User: What surface does this 83-residue minibinder cover on its target, an ABC transporter permease from Alphaproteobacteria, or possibly one domain of it?

Target sequence: MAYPIEPDPALAAEFKKTPLGHHSPALQRLLRIFRTLPVAGKHALLRVDHQRRWVLVQFNGRKGEPLTIHRDHVFTDWNEAEWAVFKLRWKAYFGSDVPEALR

Starting binder: SRKMYLIYADGIPEELKDFAIQVVRQLKGNVVIFYDYEGDDVELKFYMDENGNVDHGKIISSNPETLKELSSVFKEIERELKK

Folding the sequences together gives this model.
Amino acid sequence: MAYPIEPDPALAAEFKKTPLGHHSPALQRLLRIFRTLPVAGKHALLRVDHQRRWVLVQFNGRKGEPLTIHRDHVFTDWNEAEWAVFKLRWKAYFGSDVPEALR
Amino acid sequence: SRKMYLIYADGIPEELKDFAIQVVRQLKGNVVIFYDYEGDDVELKFYMDENGNVDHGKIISSNPETLKELSSVFKEIERELKK
């Protein structure tokens, strides 16, 4: 089975620099693919009462099954939280981690 | 009184529906879902009554076309949550 695009490390580097900013057309294309990943196992971020704490969560995808709340994966910076979700989506889509230098 | 849970989501509207229903039922508090709909920022808000049941919801976006497109999905979510 072939991937629609190559796992270009420059895209991961771009996202890491500005997770919440403007993105190149190539990165926008990758992010559109990540947005359409299967809901089963998809990672998201949870925040309580506007605290500076983002907790990683994971949707099960089966009716009636609870969200997994990863209480050991907590971020105090929104950019770091978004980077963490990107890395997980990258691995889910491409089958390998982002380059070690970017982790 | 009740906690406010903020959750960041994306995906297609049908997936958002299942996600929103599960989140609201599981967290049992007020919930705001910040939904990235094809680059548009959407807020789905759900408020609980004193018994912990869903009282009402709101959908907020500065883009009127997005509100139109998501109207039926939002009503389905609200209807399911009020069962």

Reply: It covers an exposed strand edge and the patches beside it. The binder's first strand pairs with target L45, R47 and D49 through backbone hydrogen bonds. Binder D10 and D36 face a basic cluster of target R35, K42 and R89, while the binder's first helix lies across target V39, F59, P66 and L67. All structures and binding effects here are computed, not measured, and may be mistaken.

User: Taking that binder as the baseline, what does the mutation D18E do?

Reply: It is expected to leave affinity about the same, so the baseline stays. Binder D18, in the first helix, only grazes target F59. The longer glutamate also reaches target K63, but both contacts are faint.

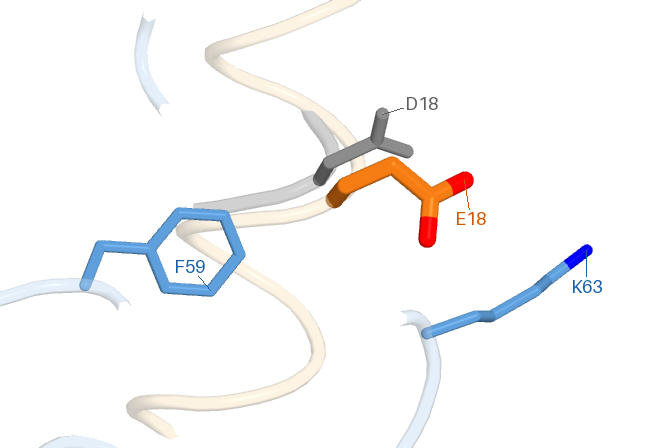
D18E near target F59 and K63, with the old side chain gray, the new one orange and target residues blue. In every panel, a dashed line is a polar contact in that particular model; some don't hold up in repeat predictions, and the text doesn't count them.

User: And D18E+Q22E?

Reply: The calculation strongly disfavors the pair. Binder Q22, in the same helix, rests against target F59 and hydrogen-bonds to the backbone of E65. E22 loses both interactions and just brushes E65 and P66, although E18 now leans on target K63. Since D18E alone is neutral, the cost probably comes from Q22E in this setting or from the combination.

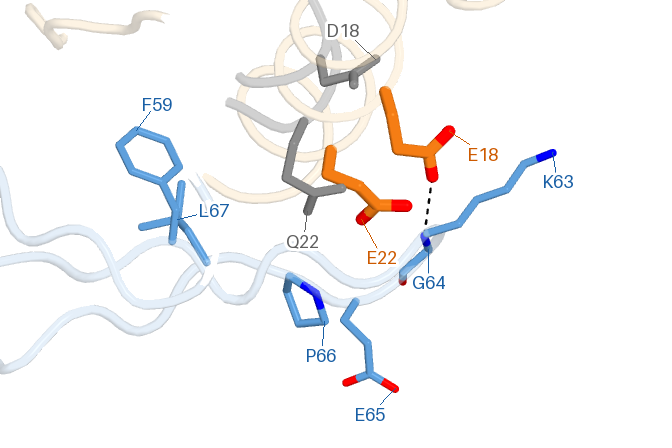
D18E+Q22E with target F59 and K63 through L67.

User: What happens with G11P?

Reply: It is expected to reduce affinity sharply. Binder G11, in the loop after the first strand, lightly touches target R35 and K42, whereas proline skims V39. Neighboring binder D10 trades its salt bridge with K42 for a backbone hydrogen bond. Proline's ring restricts the backbone, which may keep this loop from presenting its aspartate well.

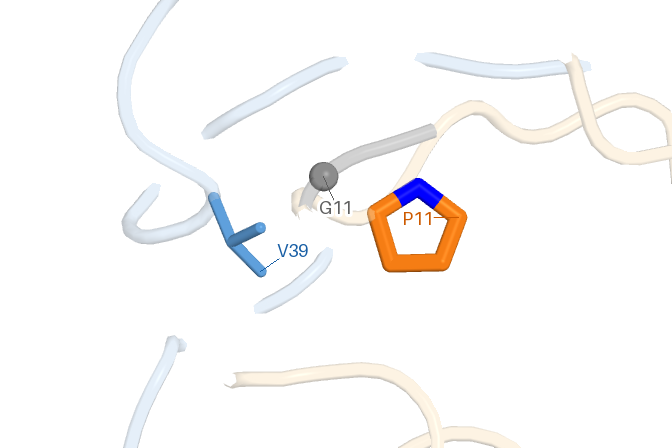
G11P near target V39, with the old binder laid onto the new pose.

User: How does I7W+E15W fare?

Reply: This is expected to hurt badly. In the baseline, binder I7 on the first strand sits loosely by target L45, L46 and V57, and helix residue E15 lies against target V39. The mutant has no reliably predicted placement, so its contacts cannot be read. The tryptophans may be too bulky, but neither can be singled out.

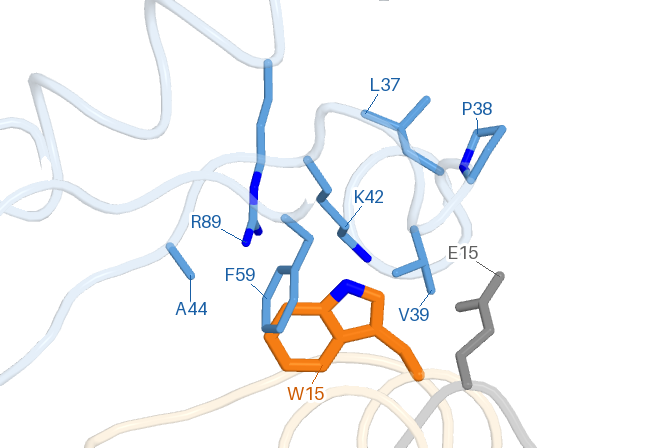
E15W with target L37, P38, V39, K42, A44, F59 and R89.

User: What about I12S+Q22E?

Reply: It is heavily disfavored by the calculation. Binder loop position 12 makes no lasting target contact as either isoleucine or serine. E22 gives up target F59 and E65, instead touching G64 and hydrogen-bonding to its backbone. Leaving the hydrophobic F59 surface could be costly, as could a less well supported loop, and this round cannot separate them.

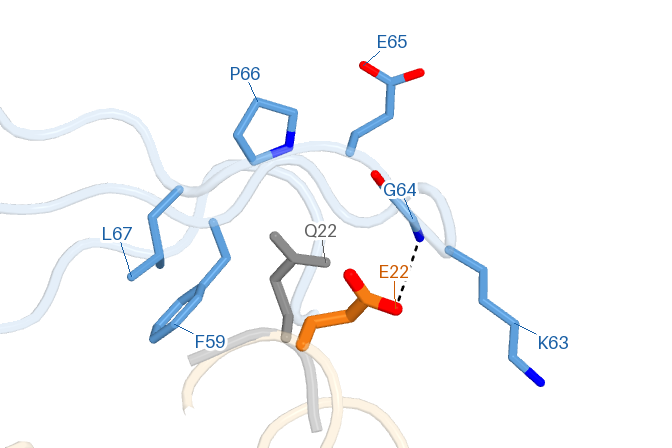
Q22E with target F59 and K63 through L67.

User: What does K3P do?

Reply: A large reduction in affinity is expected. Binder K3, just before the first strand, lies against target V48, which proline hardly reaches. Binder M4 also loses one of its hydrogen bonds to target D49, and binder L6 loses target H50. In this baseline, proline may unsettle the start of the paired strand.

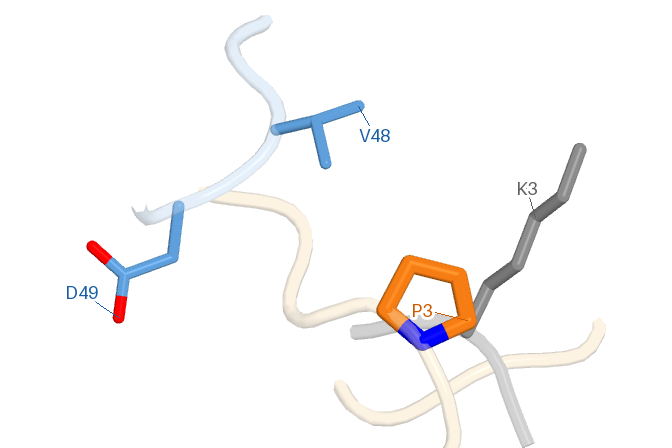
K3P beside target V48 and D49.

User: And Y8V?

Reply: The calculation disfavors it by a wide margin. Binder Y8 pairs with the backbone of target L45 and spreads its ring over L45, W54 and W78. Valine keeps only a glancing contact with L45, without the backbone bond. Although valine suits strands, it appears too short to cover this aromatic patch.

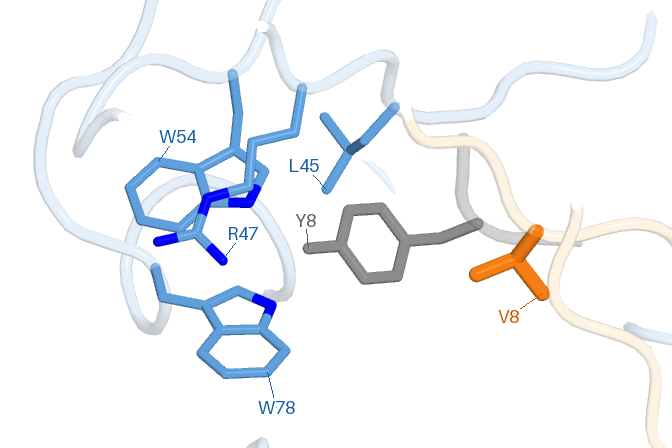
Y8V with target L45, R47, W54 and W78.

User: What comes of M4T+D18E?

Reply: The calculation is essentially indifferent, and the baseline stays. On the first strand, binder T4 keeps the hydrogen bonds that M4 makes to target D49, while E18 grazes target F59 as D18 does. Position 4 binds through its backbone, which probably explains why a different side chain is tolerated.

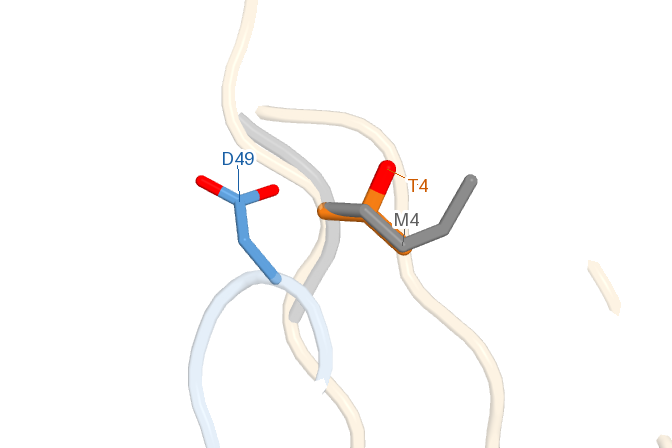
M4T beside target D49.

User: How about G11A?

Reply: It is expected to hurt, though less than proline. Alanine keeps a light touch on target K42 but loses R35. As with proline, binder D10 loses its salt bridge to K42, and contacts with target D49 and H50 rearrange. Even a methyl group has a cost, suggesting that the loop needs glycine's small size or backbone freedom.

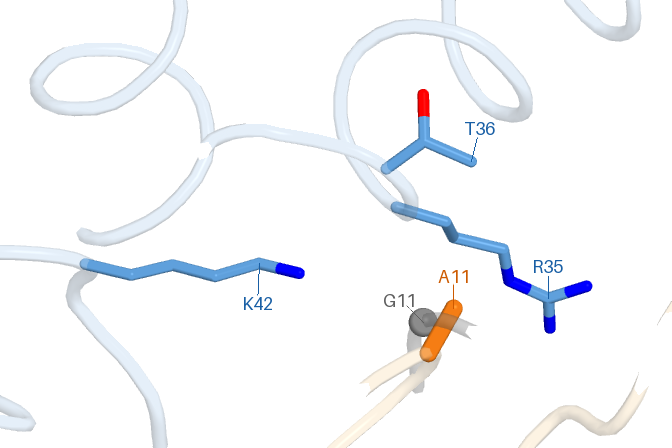
G11A with target R35, T36 and K42.

User: What is the effect of D10N+Q22L?

Reply: Affinity is expected to fall steeply. Binder N10 stays against target R35 and hydrogen-bonds to its backbone, but without a charge it loses the salt bridges to K42 and R89. Binder L22 meets target P66 in place of F59 and cannot make a side-chain hydrogen bond. The whole binder shifts, and its V23 leaves target L67. Either mutation could be responsible.

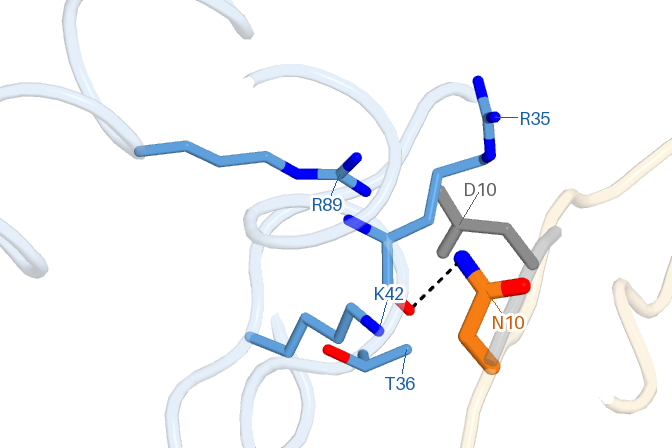
D10N with target R35, T36, K42 and R89.

User: And K3R?

Reply: No appreciable change is expected, so it is not kept. Arginine lies against target V48 as lysine does, consistent with their similar long, positively charged side chains. Binder Q22 picks up contacts with target E65 and P66, to no evident benefit.

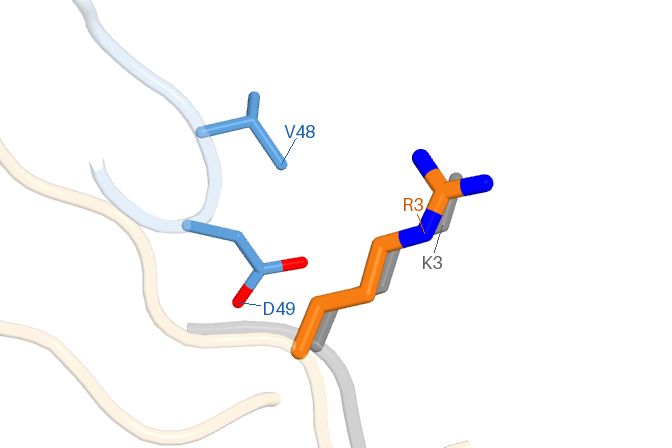
K3R beside target V48 and D49.

User: What does L6M do?

Reply: It is neither favored nor disfavored by the calculation, and the baseline holds. Binder M6 preserves the leucine's backbone pairing with target R47 and its contacts with R47 and H50, adding D49. Either hydrophobic side chain seems adequate at this strand position.

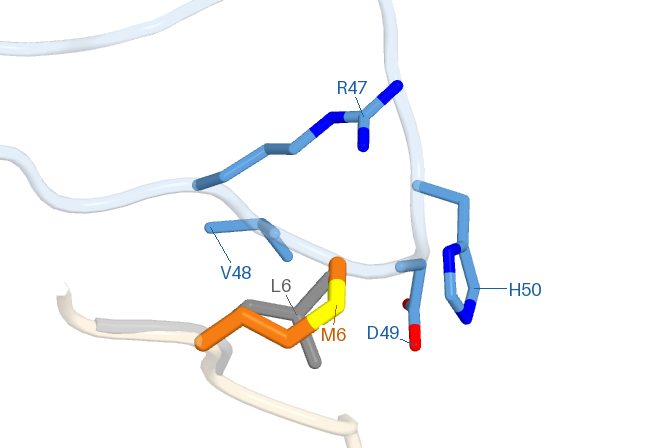
L6M with target R47, V48, D49 and H50.

User: How does F19M+Q22E turn out?

Reply: It is expected to enhance affinity and becomes the baseline. In the helix, binder F19 touches target F59 and L67, whereas M19 keeps only F59. E22 moves from F59 and E65 to P66. Meanwhile, binder I7 settles against target F59 and L67, and binder Y8 gains target R47.

Replacing a rigid ring with flexible methionine may let the strand fit more closely. Q22E is also in two strongly disfavored pairs, so its effect may depend on its neighbors, but F19M is not seen alone and the credit belongs to the pair.

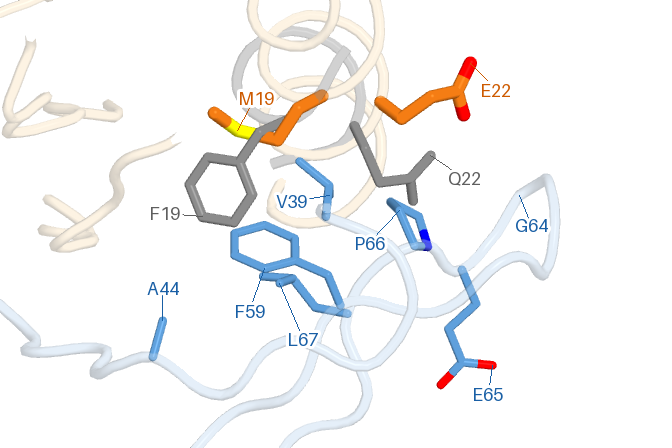
F19M+Q22E with target V39, A44, F59 and G64 through L67.

User: On that baseline, what about Q26S?

Reply: The calculation favors it, and it is carried forward. Binder Q26, late in the helix, touches target E65, P66 and L67 and hydrogen-bonds to the L67 backbone. Serine keeps all of that except E65. Binder E22 moves from target P66 to F59, binder M19 gains target V39, and binder E15 bonds to the V39 backbone, though binder V23 loses L67. A shorter polar side chain may let the helix seat better while preserving the hydrogen bond.

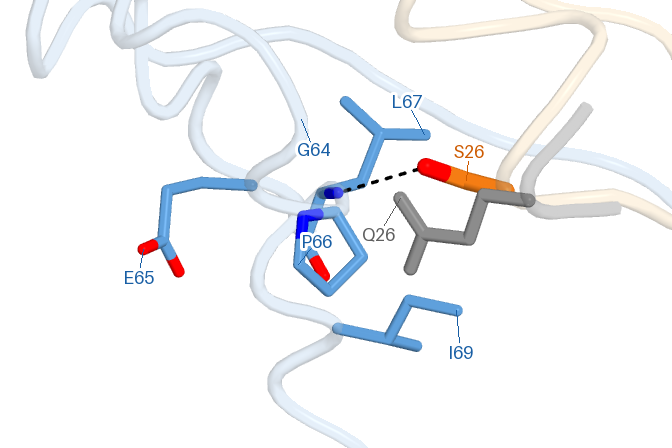
Q26S with target G64 through L67 and I69.

User: And S26I?

Reply: This is expected to reduce affinity, so serine stays. Isoleucine still touches target P66 and L67, but the hydrogen bond to the L67 backbone disappears, and binder L27 loses its contact with L67. Glutamine and serine both make that bond, suggesting that hydrophobic bulk cannot replace a polar group here.

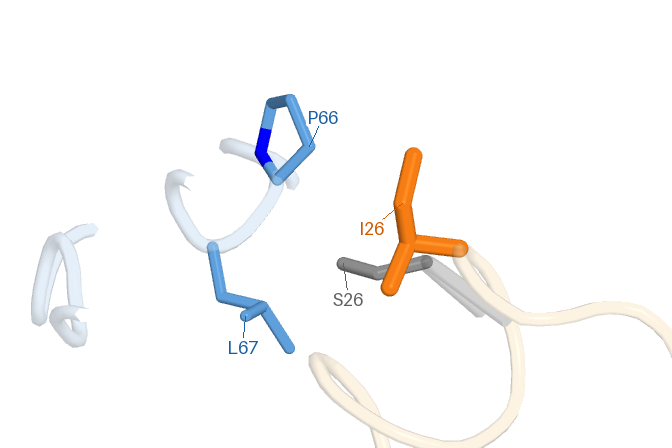
S26I against target P66 and L67.

User: What happens with K3P+V32I?

Reply: The pair is expected to make little difference and is not adopted. In this baseline, binder K3 only brushes target V48 and D49, and proline does likewise. Position 32, on the binder's second strand, has no persistent target contact either way. Proline may be tolerated now because K3 has less contact to lose, although compensation by V32I cannot be excluded.

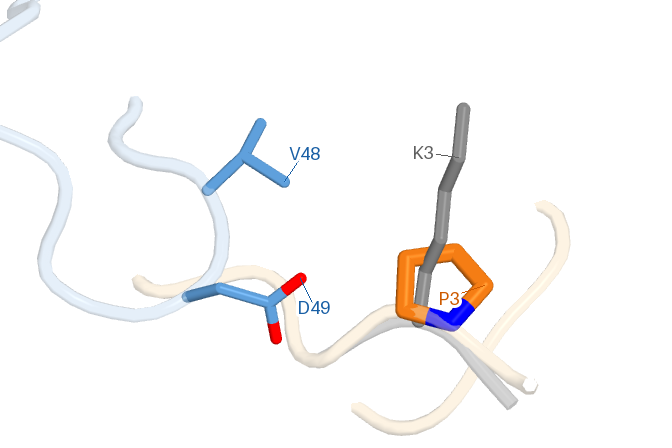
K3P beside target V48 and D49.

User: And I12S by itself?

Reply: It is disfavored by the calculation. Binder I12 now rests against target T36, a contact that serine loses. Farther away, binder I7 leaves target F59, L6 leaves target H50, and M4 loses one of its hydrogen bonds to target D49. Isoleucine's hydrophobic bulk may steady the loop and adjoining strand, which could also contribute to the I12S+Q22E result.

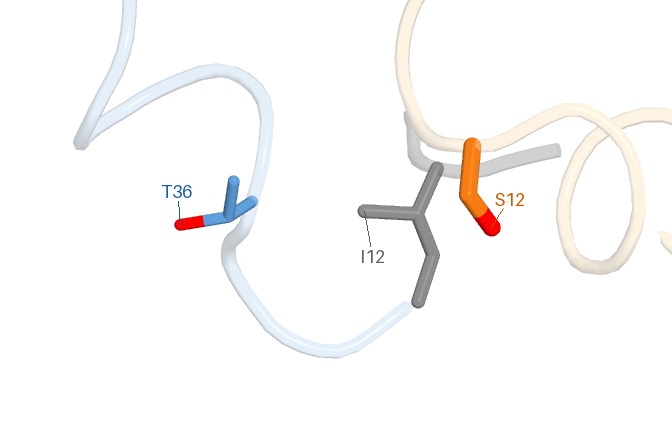
I12S beside target T36.

User: Which design is best overall, and what does this target want from a binder?

Reply: The best carries F19M+Q22E+Q26S. It is strongly favored over the start, with a confidently predicted interface.

Final binder: SRKMYLIYADGIPEELKDMAIEVVRSLKGNVVIFYDYEGDDVELKFYMDENGNVDHGKIISSNPETLKELSSVFKEIERELKK

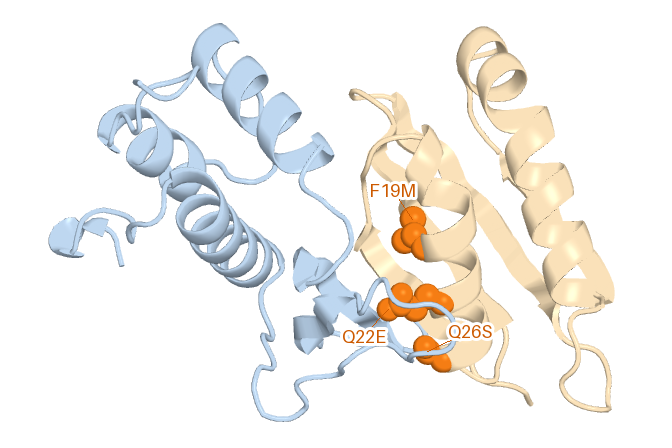
The final complex, with the target pale blue, the binder pale orange and side chains that differ from the start as orange spheres.

The predictions favor a strand whose backbone at binder positions 4, 6 and 8 pairs with target D49, R47 and L45. Position 4 accepts methionine or threonine, and position 6 leucine or methionine. Position 8 prefers tyrosine's large ring, which reaches target W78, to valine.

At the basic cluster, the favored design keeps binder D10 against target K42 and R89, and binder D36 against target R35, although neither charge is tested alone. The loop does best with glycine at 11, now backbone-bonded to R35, and hydrophobic isoleucine at 12.

Around target F59 and L67, the predictions favor binder M19 together with E22, which ends up against F59 and hydrogen-bonded to the backbones of target N60 and G61. Position 26 does best with a small polar side chain that bonds to the L67 backbone.

They argue against proline or alanine at 11, serine at 12, isoleucine at 26, tryptophans at both 7 and 15, and D10N+Q22L. Q22E and K3P call for caution, since their predicted outcomes vary with the mutations that accompany them.